Q: A phenylalanine sits on a helix in the site this nanobody is modelled against, on a primase-like DNA-binding domain-containing protein from Bacillales.

The target sequence is: MVGDFIKDNIVRDQGHKTSHKDLYEKYVEYCKGENEEPCSKNKFGRVMKAFDCGANTNCRGVRMHKGIRLKNEQKG

The starting nanobody is: EVQLLESGGGEVQPGGSLRLSCAASGFTFSSYSMSWYRQAPGKQREWVSHINTGGLTVYAESVKGRFTISRDNAKNTLYLQMSSLRAEDTAVYYCARFDIPEDGTELVWGQGTLVTVKP

A model of the two together, with the target as the first chain:
Amino acid sequence: MVGDFIKDNIVRDQGHKTSHKDLYEKYVEYCKGENEEPCSKNKFGRVMKAFDCGANTNCRGVRMHKGIRLKNEQKG
Amino acid sequence: EVQLLESGGGEVQPGGSLRLSCAASGFTFSSYSMSWYRQAPGKQREWVSHINTGGLTVYAESVKGRFTISRDNAKNTLYLQMSSLRAEDTAVYYCARFDIPEDGTELVWGQGTLVTVKP
Repeated sequence: MVGDFIKDNIVRDQGHKTSHKDLYEKYVEYCKGENEEPCSKNKFGRVMKAFDCGANTNCRGVRMHKGIRLKNEQKG
Repeated sequence: EVQLLESGGGEVQPGGSLRLSCAASGFTFSSYSMSWYRQAPGKQREWVSHINTGGLTVYAESVKGRFTISRDNAKNTLYLQMSSLRAEDTAVYYCARFDIPEDGTELVWGQGTLVTVKP
């Protein structure tokens, strides 16, 4: 299900940062809309990394994904 | 022209094995992450497995431990080794080249290869 989430919801945006927490929460919402059980946060992170969408920076202790955004967010 | 051509599909009994291949041409294969997707009758296409340029592999929970994705960059070929096949694995399997360009997600699809697991 994570690969489907990435395909449907993630785009490249060099000027944007998205928190790991916010991405996982949106992934969980995506799974609910598909009547599927979400995988663990750790598994989600590993799949994101394999798709070159992994967390790659830290802001005051918060894991961040630099260079990507959710499709419906304002372009940075 | 970017082309992806899947092969290796067929009929198999439950518990059986198949190896799918995807021959790639028209692009620098080693520079792209690659995926397998599948589409069962009456369902949406769903992600199965992914391998990045560095060889990191990940799997959907439904196939973990039974399927193995691999790539041979010298032969421009992506593979899916399937074992312990079940009736629910019956689907058309698609090879996909994955990219996330600025403001978009780009997937290039093959034509698919049918895998049928007889009940």

How do they meet?

A: That residue is target Phe51, contacted by the binder's Trp47, His50 and Phe98. Binder Tyr37 and Leu107 lie against target Lys7 on another helix, while CDR3 follows the target strand from Ile10 to Arg12. Numbering is sequential along each chain, with no antibody scheme. All structures and outcomes here are computed predictions, judged at the interface rather than measured.

Q: What does the first trial, Asp99→Glu + Thr105→Ala in CDR3, do?

A: It scores above the start and becomes the incumbent, the design that further replacements build on. Position 105 trades a hydrogen bond to the backbone of target Ile10 for packing against target Lys7. The backbone pairing with target Arg12 moves from binder Asp103 to Pro101, suggesting that the loop resettles along the strand. Position 99 has no lasting contact either way, though an indirect contribution remains possible.

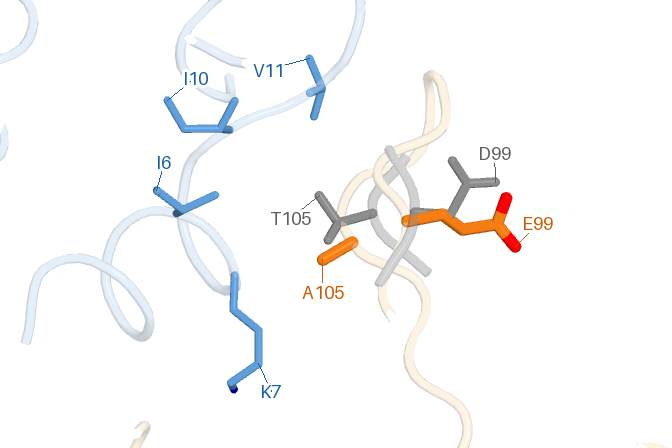
Thr105→Ala and Asp99→Glu with target Ile6, Lys7, Ile10 and Val11; old side chains are gray, new ones orange and target residues blue. The close-ups each come from a single predicted structure, whose polar contacts are dashed; the discussion ignores those that don't recur across predictions.

Q: And Phe98→Ile + Ile100→Val + Glu102→Asp?

A: This scores below the incumbent. Ile98 only grazes target Phe51, where the aromatic ring rested, and the shorter Asp102 slips back from target Arg12. Val100 keeps its strand contacts and adds target Cys53. Lost reach is a plausible cause, but all three CDR3 side chains shrink together.

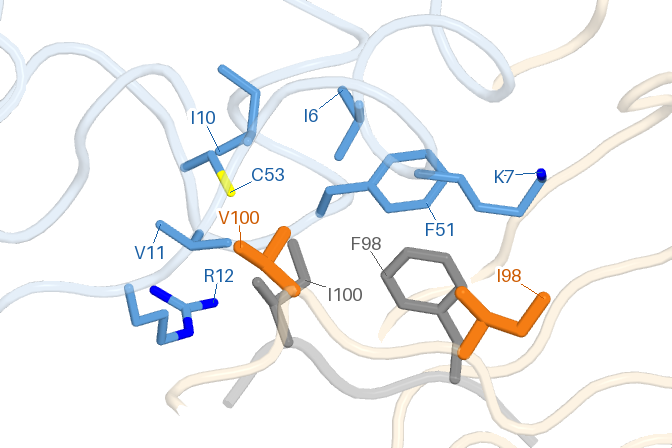
Ile100→Val and Phe98→Ile with target Ile6, Lys7, Ile10, Val11, Arg12, Phe51 and Cys53.

Q: How does Leu56→Lys + Gly104→Ala fare?

A: It scores below the incumbent. In CDR2, Leu56 lies against target Lys49 and Ala50, whereas Lys56 finds no stable partner, perhaps because it brings positive charge near another lysine. Ala104 loses glycine's faint contacts, and binder Ile100 loses its backbone hydrogen bond to target Arg12, so either loop could be responsible.

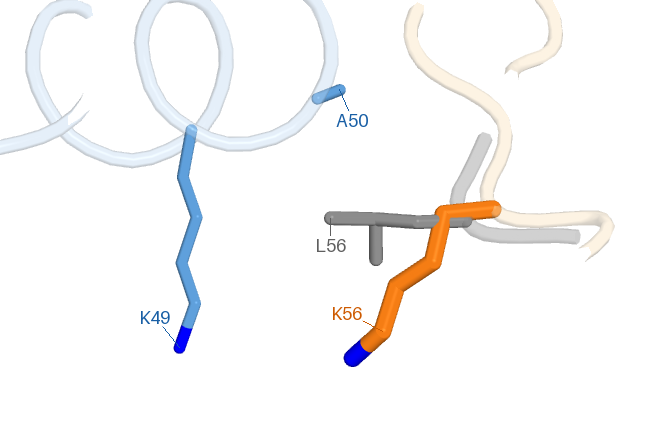
Leu56→Lys beside target Lys49 and Ala50.

Q: What about His50→Ile alone?

A: That scores far below the incumbent. His50, in CDR2, hydrogen-bonds to the backbone of target Ala50 and rests against target Ala50 and Phe51. With isoleucine, the nanobody cannot be placed reliably. A branched hydrocarbon offers neither a polar group nor a flat ring, which likely explains the loss.

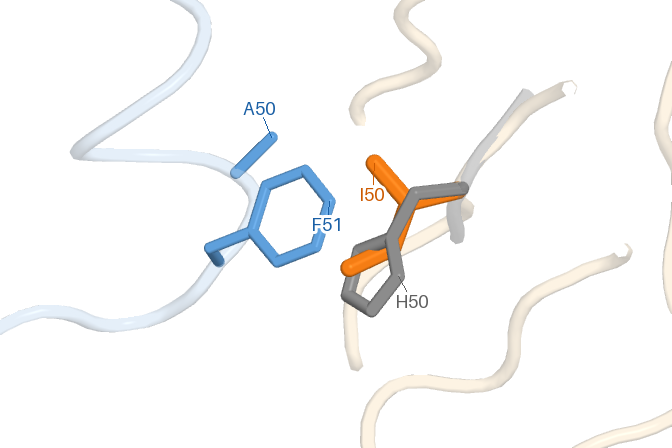
His50→Ile beside target Ala50 and Phe51.

Q: What comes of His50→Asp + Phe98→Gly + Asp103→Asn?

A: The trial scores far below the incumbent, with no dependable arrangement of the complex. It removes the His50 and Phe98 rings from around target Phe51, while Asp103 had only brushed target Val11 and Lys71. The missing rings are the likelier cause, although the effects cannot be separated.

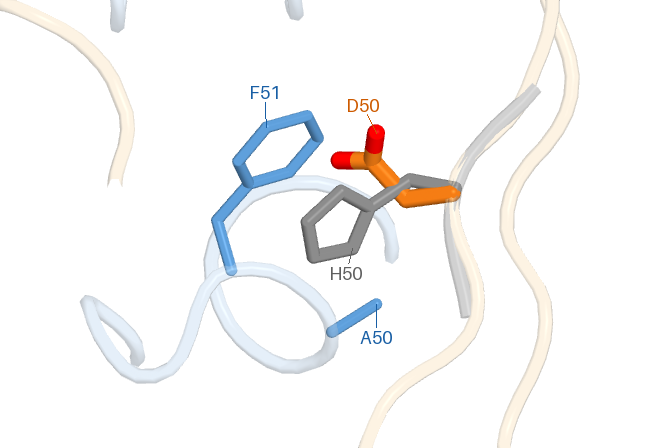
His50→Asp laid onto the earlier design's pose, with target Ala50 and Phe51.

Q: How does Ile100→Tyr compare?

A: It scores far below the incumbent. Tyrosine reaches target Cys53 but gives up target Val11 and the backbone hydrogen bond to target Arg12. Binder Pro101 and Glu102 also lose their hold on that arginine. The ring appears too bulky to let CDR3 lie closely along the strand.

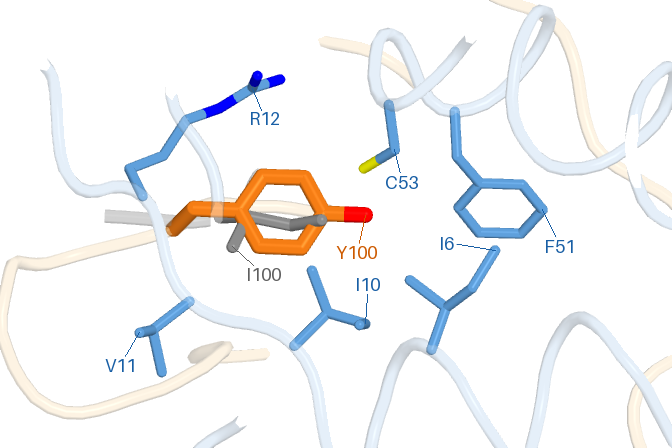
Ile100→Tyr among target Ile6, Ile10, Val11, Arg12, Phe51 and Cys53.

Q: And Pro101→Gly, next door?

A: This scores above the incumbent and takes its place. Glycine keeps the backbone pairing with target Arg12, although binder Ile100 loses its hydrogen bond to that residue and Glu102 its packing there. The contacts do not explain the gain; release from proline's rigid ring is one possibility.

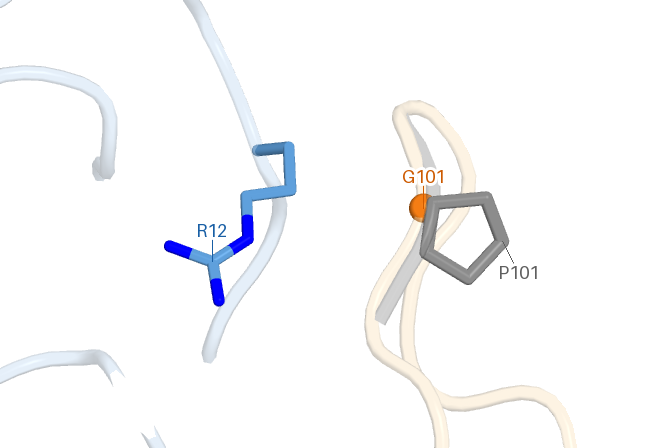
Pro101→Gly beside target Arg12.

Q: What happens with His50→Tyr + Gly101→Leu?

A: The pair scores below the new incumbent. Tyr50 still lies against target Ala50 and Phe51 but lacks histidine's hydrogen bond, and binder Asn52 bonds to that alanine's backbone instead. Binder Leu56 leaves target Lys49, while Leu101 preserves the strand pairing. Another ring may substitute only partly for histidine, though leucine could share the blame.

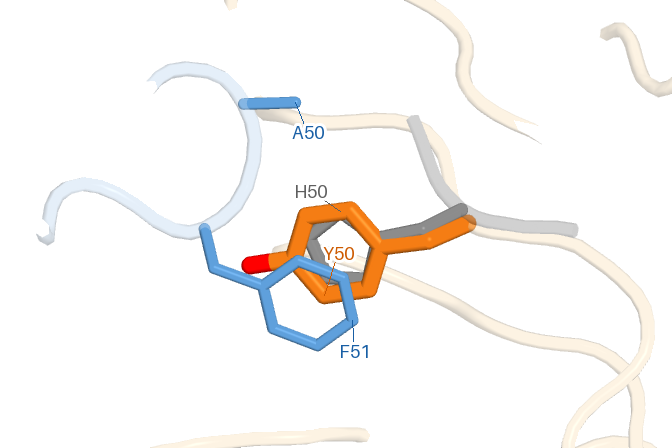
His50→Tyr with target Ala50 and Phe51.

Q: What of Ser33→Gly + Gly101→Pro + Ala105→Val?

A: Together they score far below the incumbent. In CDR1, position 33 loses its light touch on target Ala50 and Asp52. Pro101 keeps the backbone pairing, and Val105 contacts target Ile6 as well as Lys7. Restoring proline reverses an earlier gain, but the contacts hardly account for so large a drop.

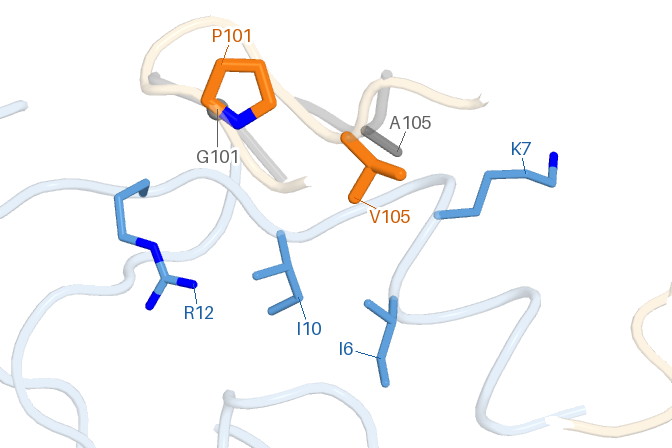
Ala105→Val and Gly101→Pro with target Ile6, Lys7, Ile10 and Arg12.

Q: Where does Val58→Ala + Asp103→Arg + Glu106→Asp land?

A: It scores above the incumbent, and all three replacements carry forward. In CDR2, Ala58 keeps target Val47 but releases target Ala50. Binder Asn52 now hydrogen-bonds to the backbone of target Ala50 and to target Asp52, against which it also packs. Position 103 stays marginal and 106 has no settled contact. The smaller alanine may let CDR2 seat differently, but no replacement can be credited alone.

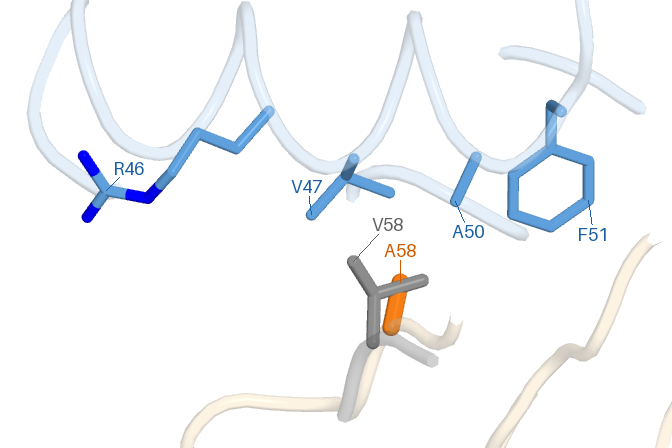
Val58→Ala with target Arg46, Val47, Ala50 and Phe51.

Q: And Phe98→Leu + Arg103→Phe?

A: This scores about level with the incumbent, which stays. Leu98 maintains the packing against target Phe51, Phe103 merely skims target Val11, and binder Ile100 regains its backbone hydrogen bond to target Arg12. Position 98 apparently need not be aromatic if its hydrophobic side chain reaches the target's ring.

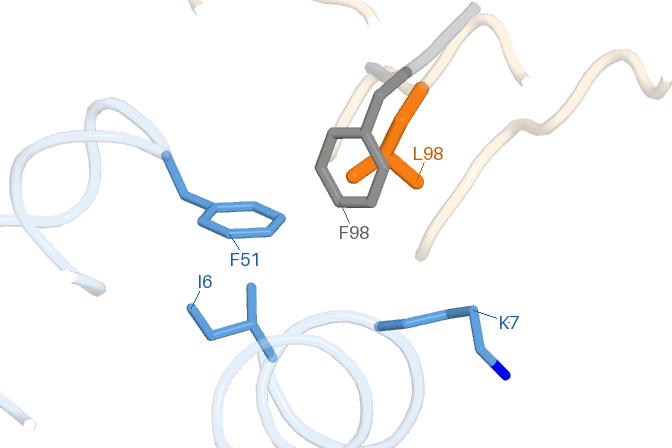
Phe98→Leu with target Ile6, Lys7 and Phe51.

Q: What does Asn52→Glu + Gly104→Phe do?

A: It scores far below the incumbent. Glu52 touches target Ala50 but forfeits asparagine's hydrogen bonds. Its carboxylate cannot donate as an amide does, and it brings negative charge near target Asp52. That is a plausible cause, though Phe104, with little target contact, might also strain CDR3.

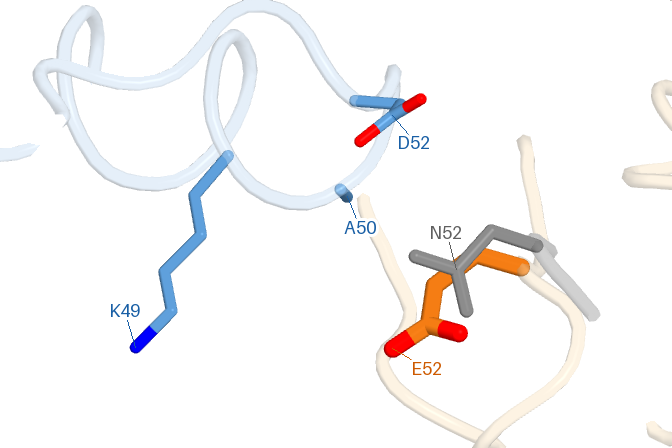
Asn52→Glu with target Lys49, Ala50 and Asp52.

Q: How about Thr57→Leu + Gly101→Trp + Glu102→Gln?

A: The variant scores roughly even with the incumbent and is not kept. Position 57 in CDR2 still only brushes target Ala50, as 102 does target Val11 and Arg12. Trp101 retains the pairing with that arginine, which uses backbone atoms and so can apparently accommodate a large side chain.

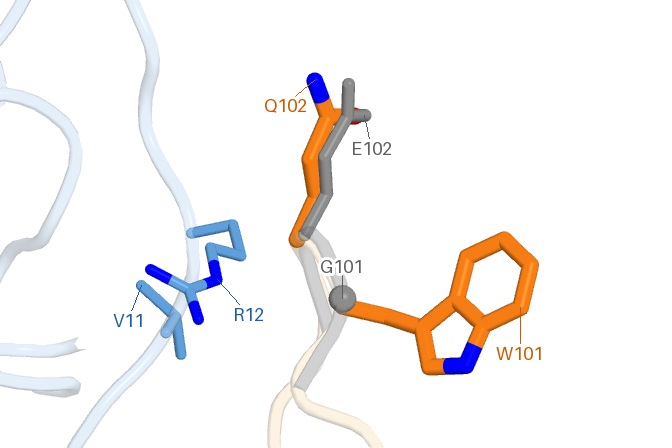
Gly101→Trp and Glu102→Gln beside target Val11 and Arg12.

Q: What follows from Ser35→Trp + Phe98→Ile + Ala105→Glu?

A: This trial scores far below the incumbent and yields no trustworthy placement. Ser35 in CDR1 sits at the fringe of target Phe51, where tryptophan may crowd the interface. The packing of Phe98 against that ring and of Ala105 against target Lys7 is also at stake, so the cause remains uncertain.

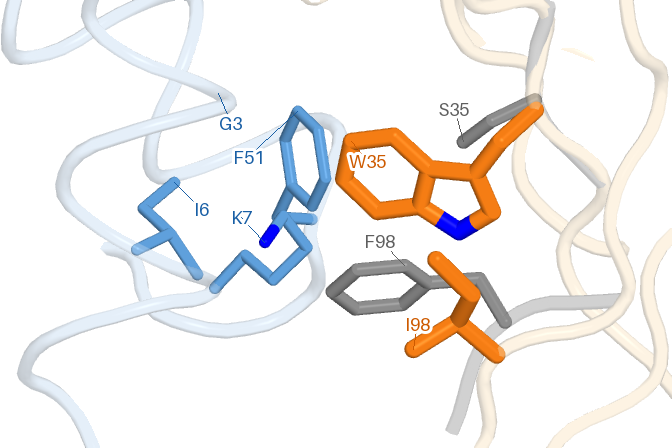
Phe98→Ile and Ser35→Trp laid onto the earlier design's pose, with target Gly3, Ile6, Lys7 and Phe51.

Q: And Ser35→Met + Ala58→Arg + Ala105→Ser?

A: It too scores far below the incumbent, leaving the binding geometry unresolved. Arginine puts a long, charged chain where alanine meets the hydrophobic target Val47. Methionine adds bulk near target Phe51, and serine adds polarity beside target Lys7. Crowding is a reasonable guess, without reliable new contacts to confirm it.

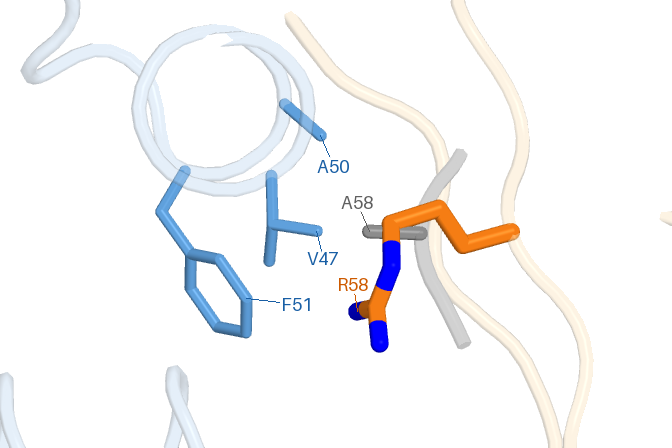
Ala58→Arg with target Val47, Ala50 and Phe51.

Q: How does Gly101→Gln + Gly104→Leu turn out?

A: The pair scores below the incumbent. Gln101 keeps the backbone pairing with target Arg12, while Leu104 grazes target Val11 and Lys71 and loses a faint contact with target Ile10. These small shifts explain little. Every trial replacing Gly104 so far falls short, hinting that the loop prefers glycine there, but none isolates it.

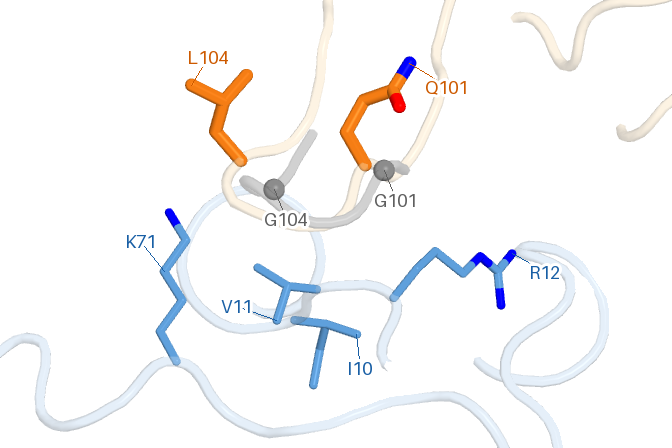
Gly101→Gln and Gly104→Leu with target Ile10, Val11, Arg12 and Lys71.

Q: What about Glu102→Asp + Leu107→Thr?

A: That scores far below the incumbent. Leu107 in CDR3 rests against target Lys7, which the shorter, more polar threonine scarcely reaches. Binder Ala105 also loses that lysine, although Phe98 and Trp109 gain contact with it. Asp102 drifts from target Arg12, and binder Gly101 loses its backbone pairing there. Either replacement may be unseating the loop.

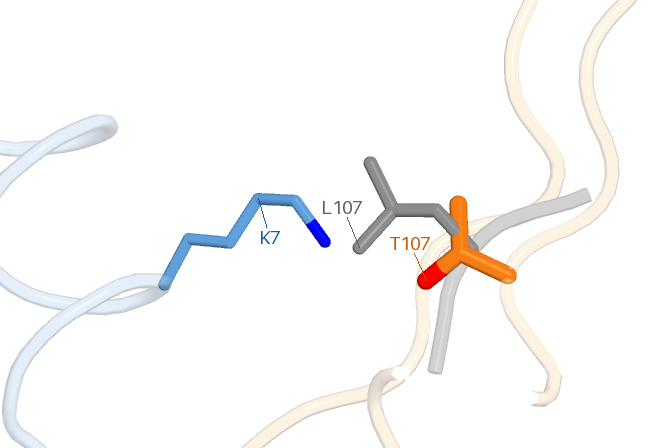
Leu107→Thr beside target Lys7.

Q: Which design stands best overall?

A: The one carrying Val58→Ala + Asp99→Glu + Pro101→Gly + Asp103→Arg + Thr105→Ala + Glu106→Asp. It scores far above the start, and its interface is predicted with confidence.

Its sequence is: EVQLLESGGGEVQPGGSLRLSCAASGFTFSSYSMSWYRQAPGKQREWVSHINTGGLTAYAESVKGRFTISRDNAKNTLYLQMSSLRAEDTAVYYCARFEIGERGADLVWGQGTLVTVKP

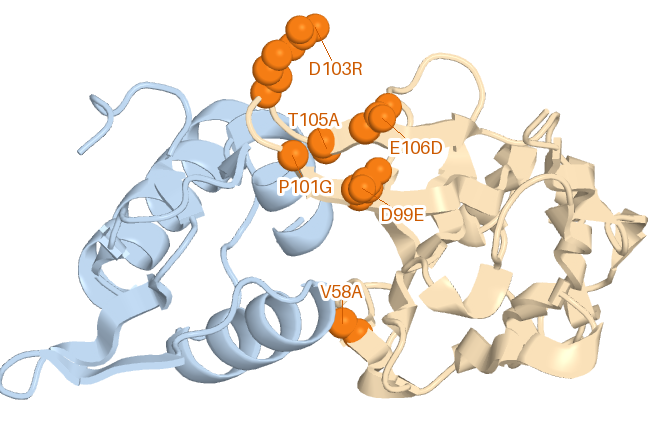
The whole final complex, with the target pale blue, the binder pale orange and side chains that differ from the start as orange spheres.

Q: What does this target want from a binder?

A: The predictions favor enclosing target Phe51 with binder Trp47, His50 and a hydrophobic residue at 98, either phenylalanine or apparently leucine. In CDR2, they favor histidine at 50 and asparagine at 52 for hydrogen bonds around target Ala50 and Asp52, with leucine at 56 and a small side chain at 58. Binder Tyr37, Ala105 and Leu107 cover target Lys7, and binder Glu61 forms a salt bridge with target Lys43, though no trial varies framework positions 37, 47 or 61.

Along the target strand, they favor isoleucine at binder position 100 and backbone pairing from 101 to target Arg12, with glycine preferred over proline. The clearest things to avoid are isoleucine at 50 and tyrosine at 100. Combined replacements also argue, less directly, against bulk at 35 or 104, charge at 52, 56 or 58, and a short polar residue at 107.